# Reading a minibinder's interface with ubiquitin-conjugating enzyme E2 1

The starting design is a helical minibinder of 92 residues, set against the strands and nearby helices of ubiquitin-conjugating enzyme E2 1 from flowering plants. Every structure and outcome here is computed, and none has been confirmed by experiment.

Target sequence: MSTPARKRLMRDFKRLQQDPPAGISGAPQDNNIMLWNAVIFGPDDTPWDGGTFKLSLQFSEDYPNKPPTVRFVSRMFHPNIYADGSICLDILQNQWSPIYDVAAILTSIQSLLCDPNPNSPANSEAARMYSESKREYNRRVRDVVEQSWTAD

Starting binder: SRERREVEQFTLFVLALMLEEELREVREILRSLSYREIYRGIQEMRRDGRDFLFSEEEFEDFEDFEEFSMSKIKKKMREYLELLRRMQRRKR

Co-folded model of the target and the binder:
């Protein structure tokens, strides 16, 4: 009836319901177990604090042997996040492992928000500002935090 | 605390579940409520025999019957939206 990928995704959903990582949730969209919404709270004691950032995850039938395609739907300003919301993160690319599940993916992305990787710039303005003017960087981050509550 | 964690879990799950067309309304309601108010709403669901989390019995079918599982997820979405709208109406 259901494929191995789809059965694995229902197990991932069960974990997010029963034992969620702090500040993270996710659920399938619109009768499509292969397409998910997720939300990440900005971590406490960071400029991201108070933000509710929405992501989409598109899975293939090769999941978990292949990672999903993950993209921020919320507007972001971060050195490793492209303007279209795609994410430069090693576990979503060449460091993927089938052991990772949706919770692990979202936890890694949450960690990336607070610990940008200077070697993987996806947004050159954000990367420059992060290295040259942390005060201005933090101001721009606070703008997207507010937008996370008001944007469509 | 346990209450804060449950409120965070509820809030995150609600935001992950809502359709694009309801998100503005849901965000406005959640932003207007204190964590205590949200926790009270969660307790009301539990007293009515409903939890914002799926029970183990509900999960028994998830892996084998995708369409049935997806319909249960949609039912939860509607229950949360109704709860949030009710809580907003109480807040004057």
């Amino acid at each position: 009836m259901s494929t191995p990928a789809r059965k694995r995704l229902m197990r991932d959903f069960k974990r997010l319901q029963q034992d969620p990582p702090a500040g993270i949730s996710g659920a399938p969209q619109d009768n499509n177990i292969m397409l998910w919404n997720a939300v990440i709270f900005g971590p406490d004691d960071t400029p991201w604090d108070g933000g509710t950032f929405k992501l989409s995850l598109q899975f293939s039938e090769d999941y978990p042997n292949k990672p999903p395609t993950v993209r921020f739907v919320s507007r972001m300003f971060h050195p490793n996040i492209y303007a279209d919301g795609s994410i430069c993160l090693d576990i979503l690319q060449n460091q993927w492992s089938p052991i990772y599940d949706v919770a692990a993916i979202l936890t890694s992305i949450q960690s990336l928000l607070c610990d940008p990787n200077p070697n993987s710039p996806a947004n050159s303005e954000a990367a420059r500002m992060y290295s040259e003017s942390k005060r201005e960087y933090n101001r721009r981050v606070r703008d997207v935090v507010e937008q996370s509550w008001t944007a469509d | 605390s346990r209450e804060r964690r449950e409120v965070e879990q509820f809030t995150l799950f609600v935001l992950a579940l809502m359709l694009e067309e309801e998100l503005r309304e849901v965000r406005e309601i959640l932003r207007s409520l204190s964590y205590r108010e949200i926790y009270r709403g969660i307790q009301e669901m539990r007293r009515d025999g409903r939890d914002f989390l799926f029970s183990e019995e509900e999960f028994e079918d998830f892996e084998d019957f995708e369409e049935f599982s997806m319909s249960k997820i949609k039912k939860k979405m509607r229950e949360y939206l109704e709860l949030l709208r009710r809580m907003q109406r109480r807040k004057r």

The binder's helix 1 lies across the target's strands, over G26, V39 and F41, while helix 2 reaches target K54 and W149. A binder loop and helix 4 meet the target helix carrying F13, K14 and Q17, and helix 5 sits beside target P28 and the loop that follows it. Each round edits the baseline, the best binder so far, and is compared with it.

## Helices 1 and 5

Round 1. What happens with aromatic side chains in both helices, T11W/E66F?

Prediction: The pair binds more weakly. Binder T11 rests against target F41, but the tryptophan finds no lasting partner. The new phenylalanine lies along target P28 and D30 to I33, at the cost of the glutamate's salt bridge to target R6. Helix 2 loses contacts too, and either edit could be responsible.

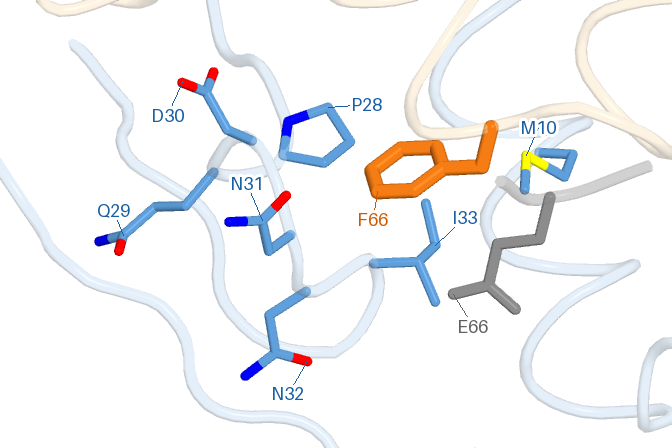
E66F beside target P28 and D30 to I33, with the old side chain gray, the new one orange and target residues blue. Only one of the repeated predictions is pictured each time, with dashes for its possible hydrogen bonds; a bond that most other predictions lack is treated as absent in the text.

Round 2. How does the binder respond to A16K in helix 1?

Prediction: It binds far more weakly. The alanine sits against target G26 and makes a backbone hydrogen bond to target N37. With lysine, the binder cannot be placed reliably. Glycine lets a helix approach closely, so there is probably little room for a long side chain.

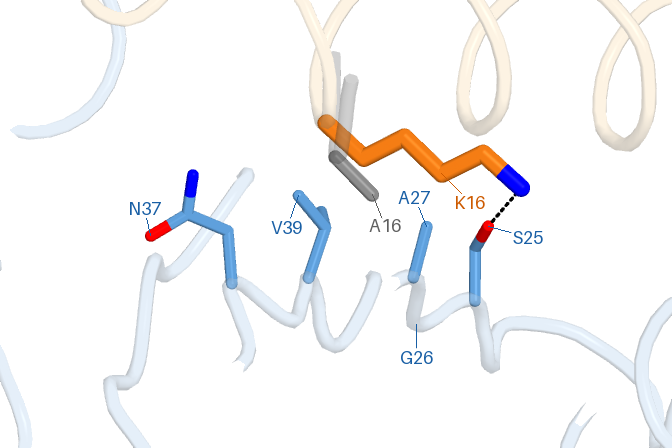
A16K with target S25, G26, A27, N37 and V39.

Round 3. And the opposite charge there, together with an edit in helix 5, A16E/K74R?

Prediction: Binding is again far weaker. The glutamate touches target S25 to A27 and V39 and hydrogen bonds to the A27 backbone, but binder T11, F13 and L23 lose packing. The arginine loses the lysine's faint contact with target N31. Given the previous round, crowding at position 16 is the likelier cause, though this pair does not isolate it.

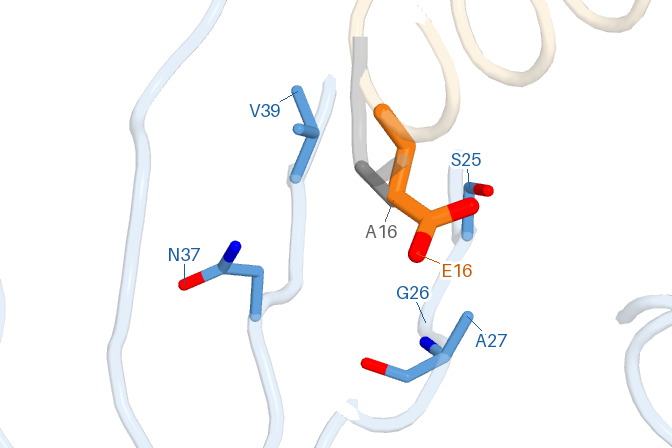
A16E among target S25 to A27, N37 and V39.

## Helices 2 and 4 and the loops

Round 4. What follows from shortening a side chain in helix 2 with R27S?

Prediction: Affinity stays about the same. The arginine lies against target W149 and hydrogen bonds to the backbone of target A151, while serine does neither. These contacts near the target's chain end may be too exposed or mobile to contribute much.

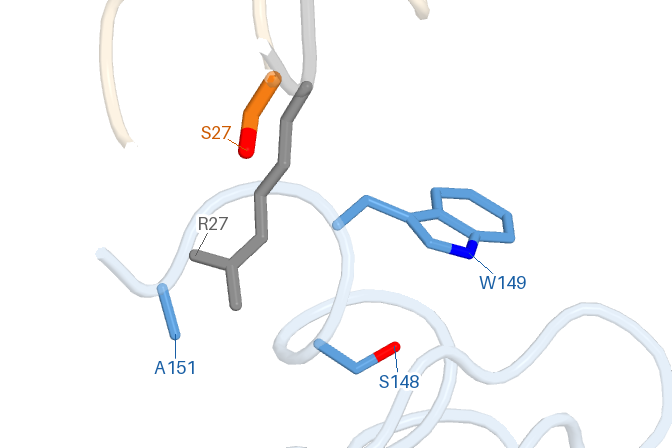
R27S near target S148, W149 and A151.

Round 5. What about L19F, in the loop after helix 1?

Prediction: This variant binds about as tightly as the baseline. The leucine only grazes target D30, and the phenylalanine has no consistent partner. A larger hydrophobic group presumably offers little unless it has a surface to cover.

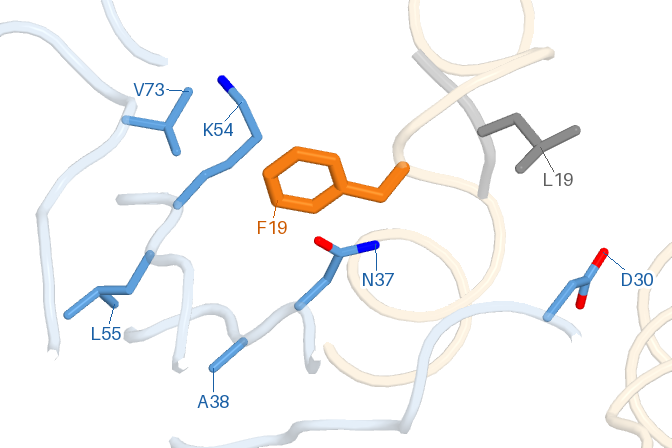
L19F with target D30, N37 and K54.

Round 6. How does helix 4 fare with smaller residues, E56S/F59V?

Prediction: There is little change in binding. Serine gives up the salt bridge to target K14 and the hydrogen bond to target Q18. Valine still meets target K14 and Q18 but no longer reaches Q17. The remaining packing may be enough, particularly as exposed polar contacts compete with water.

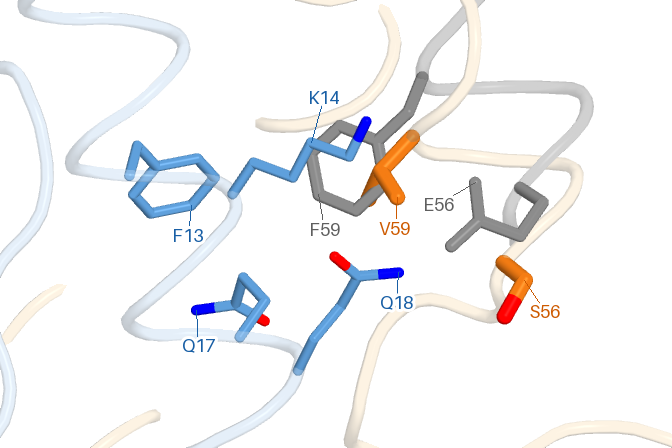
E56S and F59V facing target F13, K14, Q17 and Q18.

Round 7. What do we get from M18L/K75R, in the loop after helix 1 and in helix 5?

Prediction: The design binds more weakly. Methionine and leucine both just brush target N37, and neither residue at position 75 holds on to the target. Binder E56 loses its salt bridge to target K14, but round 6 tolerates that loss, so the contacts leave this result unexplained.

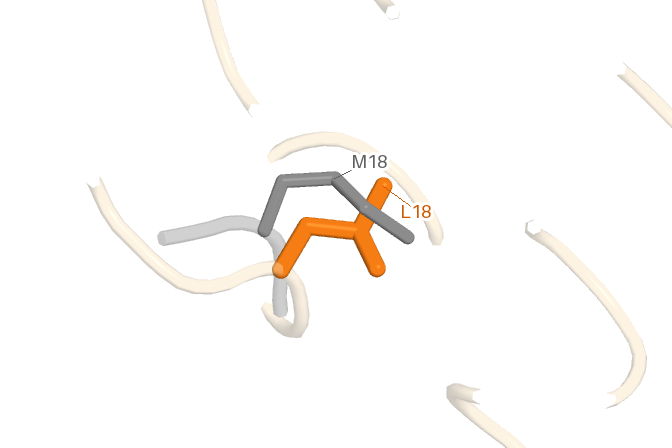
M18L, with no target residue near enough to be drawn.

Round 8. Suppose the loop before helix 4 takes F52E: what then?

Prediction: Binding becomes far weaker. The phenylalanine only skims target Q17, and the glutamate makes no stable contact. Yet distant contacts vanish, including binder T11 with target F41 and binder L15 with target T52. The ring may support the binder's own fold in a way that a charged group cannot.

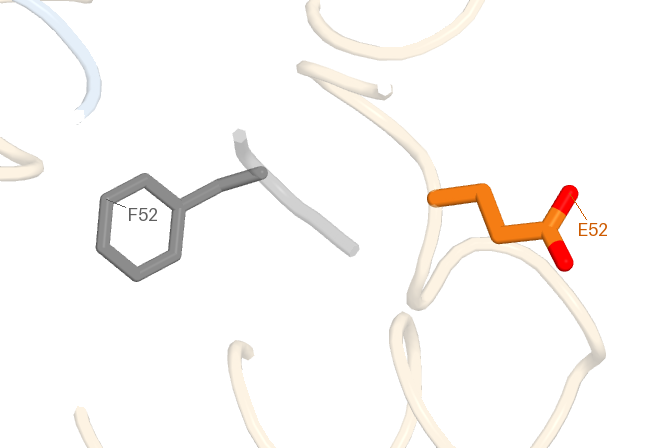
F52E, with the old binder laid onto the new pose and no target residue close enough to show.

## Around target F13 and the D30 loop

Round 9. The baseline is still the starting design. What does an added hydroxyl do in helix 1, with F13Y?

Prediction: Binding is essentially unchanged. The binder's phenylalanine rests on target F13 and Q17. Tyrosine keeps target Q17, exchanges target F13 for S25, and hydrogen bonds to the backbone of target L16. The gains and losses seem to cancel.

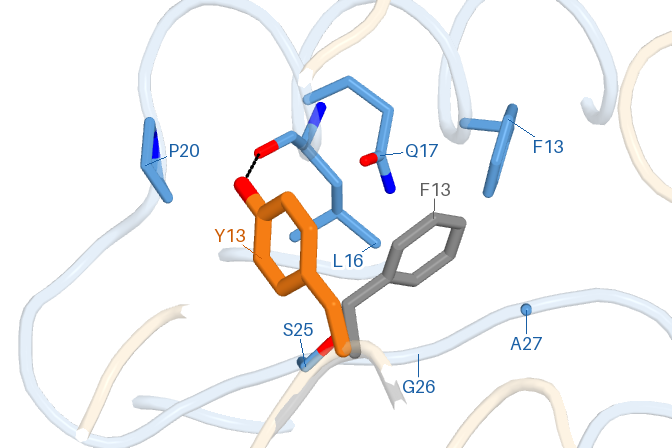
Binder F13Y with target F13, L16, Q17 and S25.

Round 10. What comes of a positive charge in helix 5, M77R?

Prediction: The variant binds more tightly and becomes the baseline. The methionine has no regular contact with the target, whereas arginine forms a salt bridge with target D30. Pairing with this acidic loop residue plausibly explains the gain, even though binder E56 loses its hydrogen bond to target Q18.

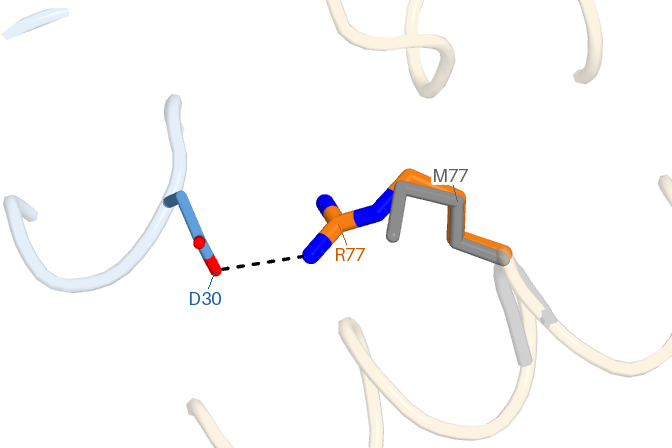
M77R beside target D30.

Round 11. Back in helix 1, how does a flexible chain compare with a ring, in F13M?

Prediction: The two bind about equally, so phenylalanine stays. Methionine replaces the packing against target F13 and Q17 with light touches on Q17 and S25, and binder F54 loses its backbone hydrogen bond to target Q17. Together with the tyrosine result, this suggests that the position accepts several large side chains.

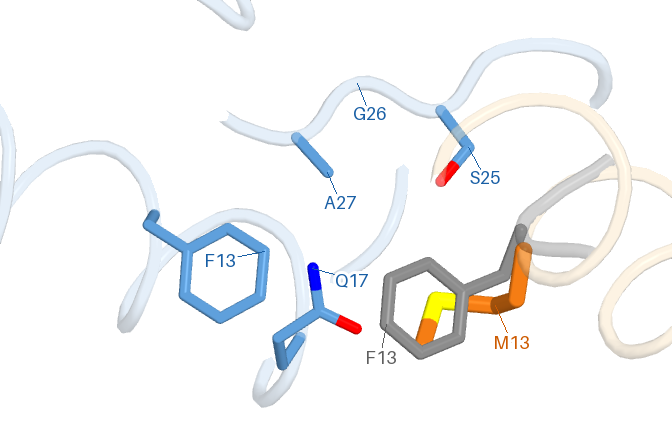
Binder F13M near target F13, Q17 and S25.

Round 12. What is the effect of E28R/M70N, in helices 2 and 5?

Prediction: Binding is tighter, and both edits join M77R in the baseline. Position 28 has no settled target contact before or after. The methionine lies against target P28, N31 and I33, while asparagine scarcely reaches N31. Elsewhere, binder R4 gains a salt bridge to target D44, and binder L53 meets target P20. A shift in pose or the added positive charge could help, but neither edit can be credited alone.

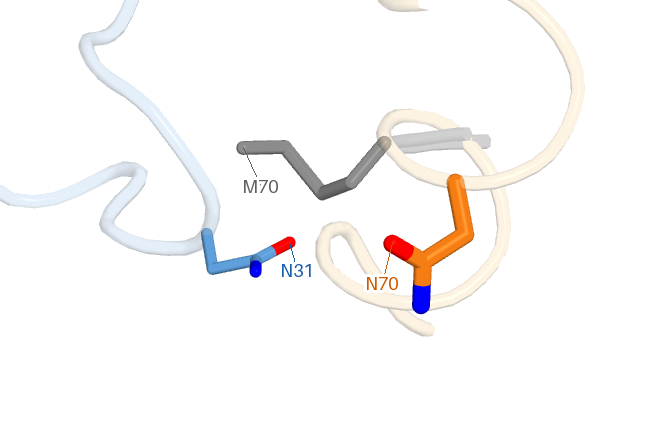
M70N near target N31, with the old binder laid onto the new pose.

Round 13. What if helix 5 gets a shorter acid and its methionine back, E66D/N70M?

Prediction: It binds more weakly, so binder E66 and N70 remain. Aspartate loses the glutamate's slight contact with target N31, and methionine settles against target P28, D30 and I33. Meanwhile binder L53 leaves target P20, and binder E56 parts from target K14. More packing at this loop may come at the expense of the fit elsewhere, although the aspartate could also be responsible.

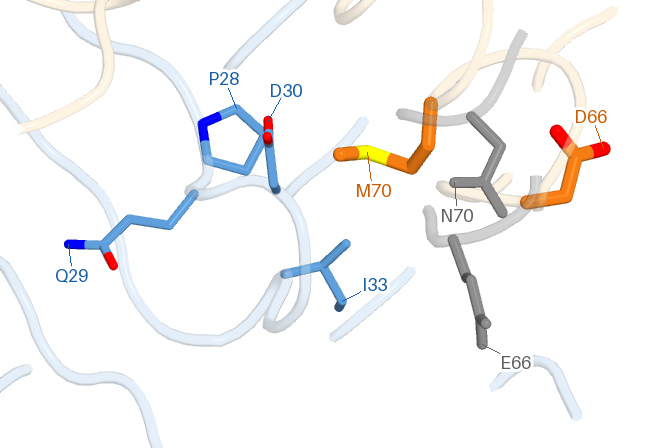
E66D and N70M by target P28, D30 and I33, with the old binder overlaid on the new pose.

## The target's helices and strands

Round 14. Where does R31F/F59Y, in helices 2 and 4, leave us?

Prediction: Affinity is much as before, and the baseline stands. The arginine's salt bridge to target E146 goes, and its packing against target W149 fades to a light touch. Tyrosine keeps target F13 and K14 but drops M10 and Q17. New contacts, such as binder L17 with target A27, may compensate.

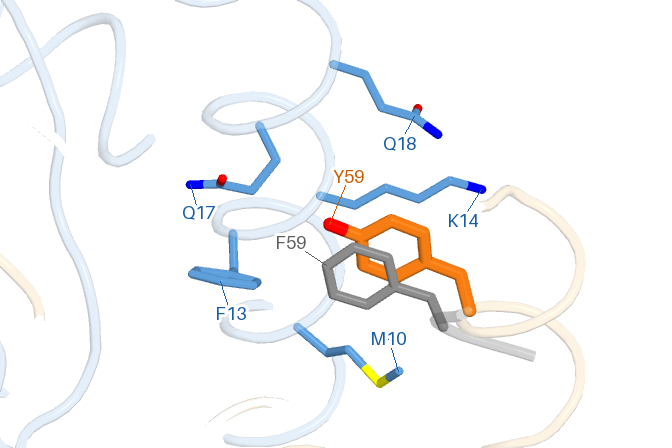
F59Y alongside target M10, F13, K14 and Q17.

Round 15. How does an uncharged aromatic residue fare in helix 1, with A16Y?

Prediction: The design binds far more weakly. The alanine's close fit against target G26 gives way to a complex with no dependable pose. Positive, negative and aromatic replacements all accompany large losses, which points to size as the shared problem.

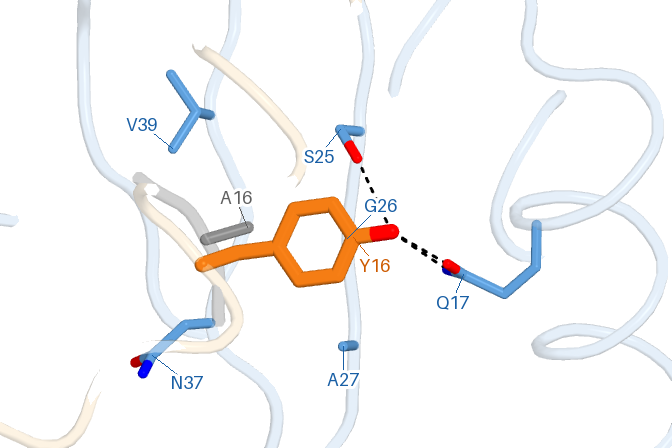
A16Y with target S25 to A27, N37 and V39.

Round 16. What should we expect from L12A/L33H, in helix 1 and the loop after helix 2?

Prediction: This pair binds more tightly, and both edits are kept. Binder L12 spans target G23, I24, V39 and F41, whereas alanine touches only V39. Neither residue at position 33 engages the target steadily. Binder Q9 gains a hydrogen bond to the backbone of target G23, and binder R4 a salt bridge to target D49, although binder E8 also nears that acid. The smaller residue may let helix 1 seat better, but its effect cannot be separated from the histidine's.

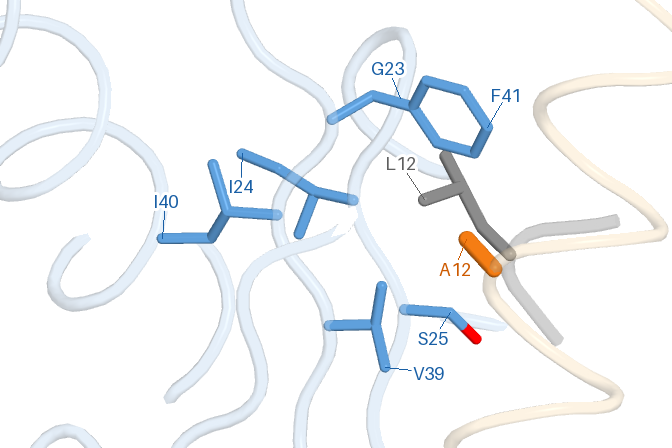
L12A with target G23, I24, V39 and F41.

## The whole interface

The best design carries L12A/E28R/L33H/M70N/M77R. It is predicted to bind far more tightly than the start, and its interface is modelled with confidence.

Final binder: SRERREVEQFTAFVLALMLEEELREVRRILRSHSYREIYRGIQEMRRDGRDFLFSEEEFEDFEDFEEFSNSKIKKKRREYLELLRRMQRRKR

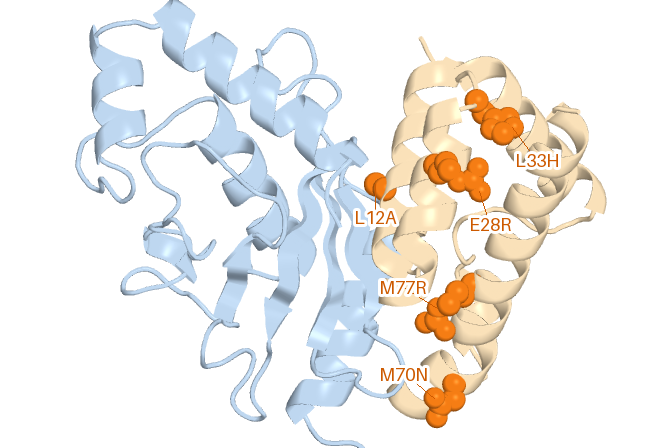
The final complex, with the target pale blue, the binder pale orange and side chains that differ from the start as orange spheres.

So what does this target want? Over its strands, the predictions favor a closely seated helix 1, with alanine at binder position 16 against target G26. Alanine at position 12 also suits, at least alongside binder H33. Around target F13, they favor hydrophobic cover, supplied in the final model by binder F13, F54, F59, F65, F68 and I73, with some latitude at positions 13 and 59.

At the edges, the favored design offers positive side chains to the target's acids: binder R4 to target D44 and D49, and binder K74 and R77 to target D30. Of these, only R77 has its benefit isolated by a single edit. Binder R27, R31 and E56 appear more replaceable, and asparagine at position 70 is favored in the company of binder R28.

The predictions argue against larger residues at binder position 16 and against an acid in place of binder F52, however slight that ring's contact with the target. They also disfavor T11W/E66F, M18L/K75R and E66D/N70M as pairs, so added bulk and conservative swaps alike are best judged by how the whole binder sits.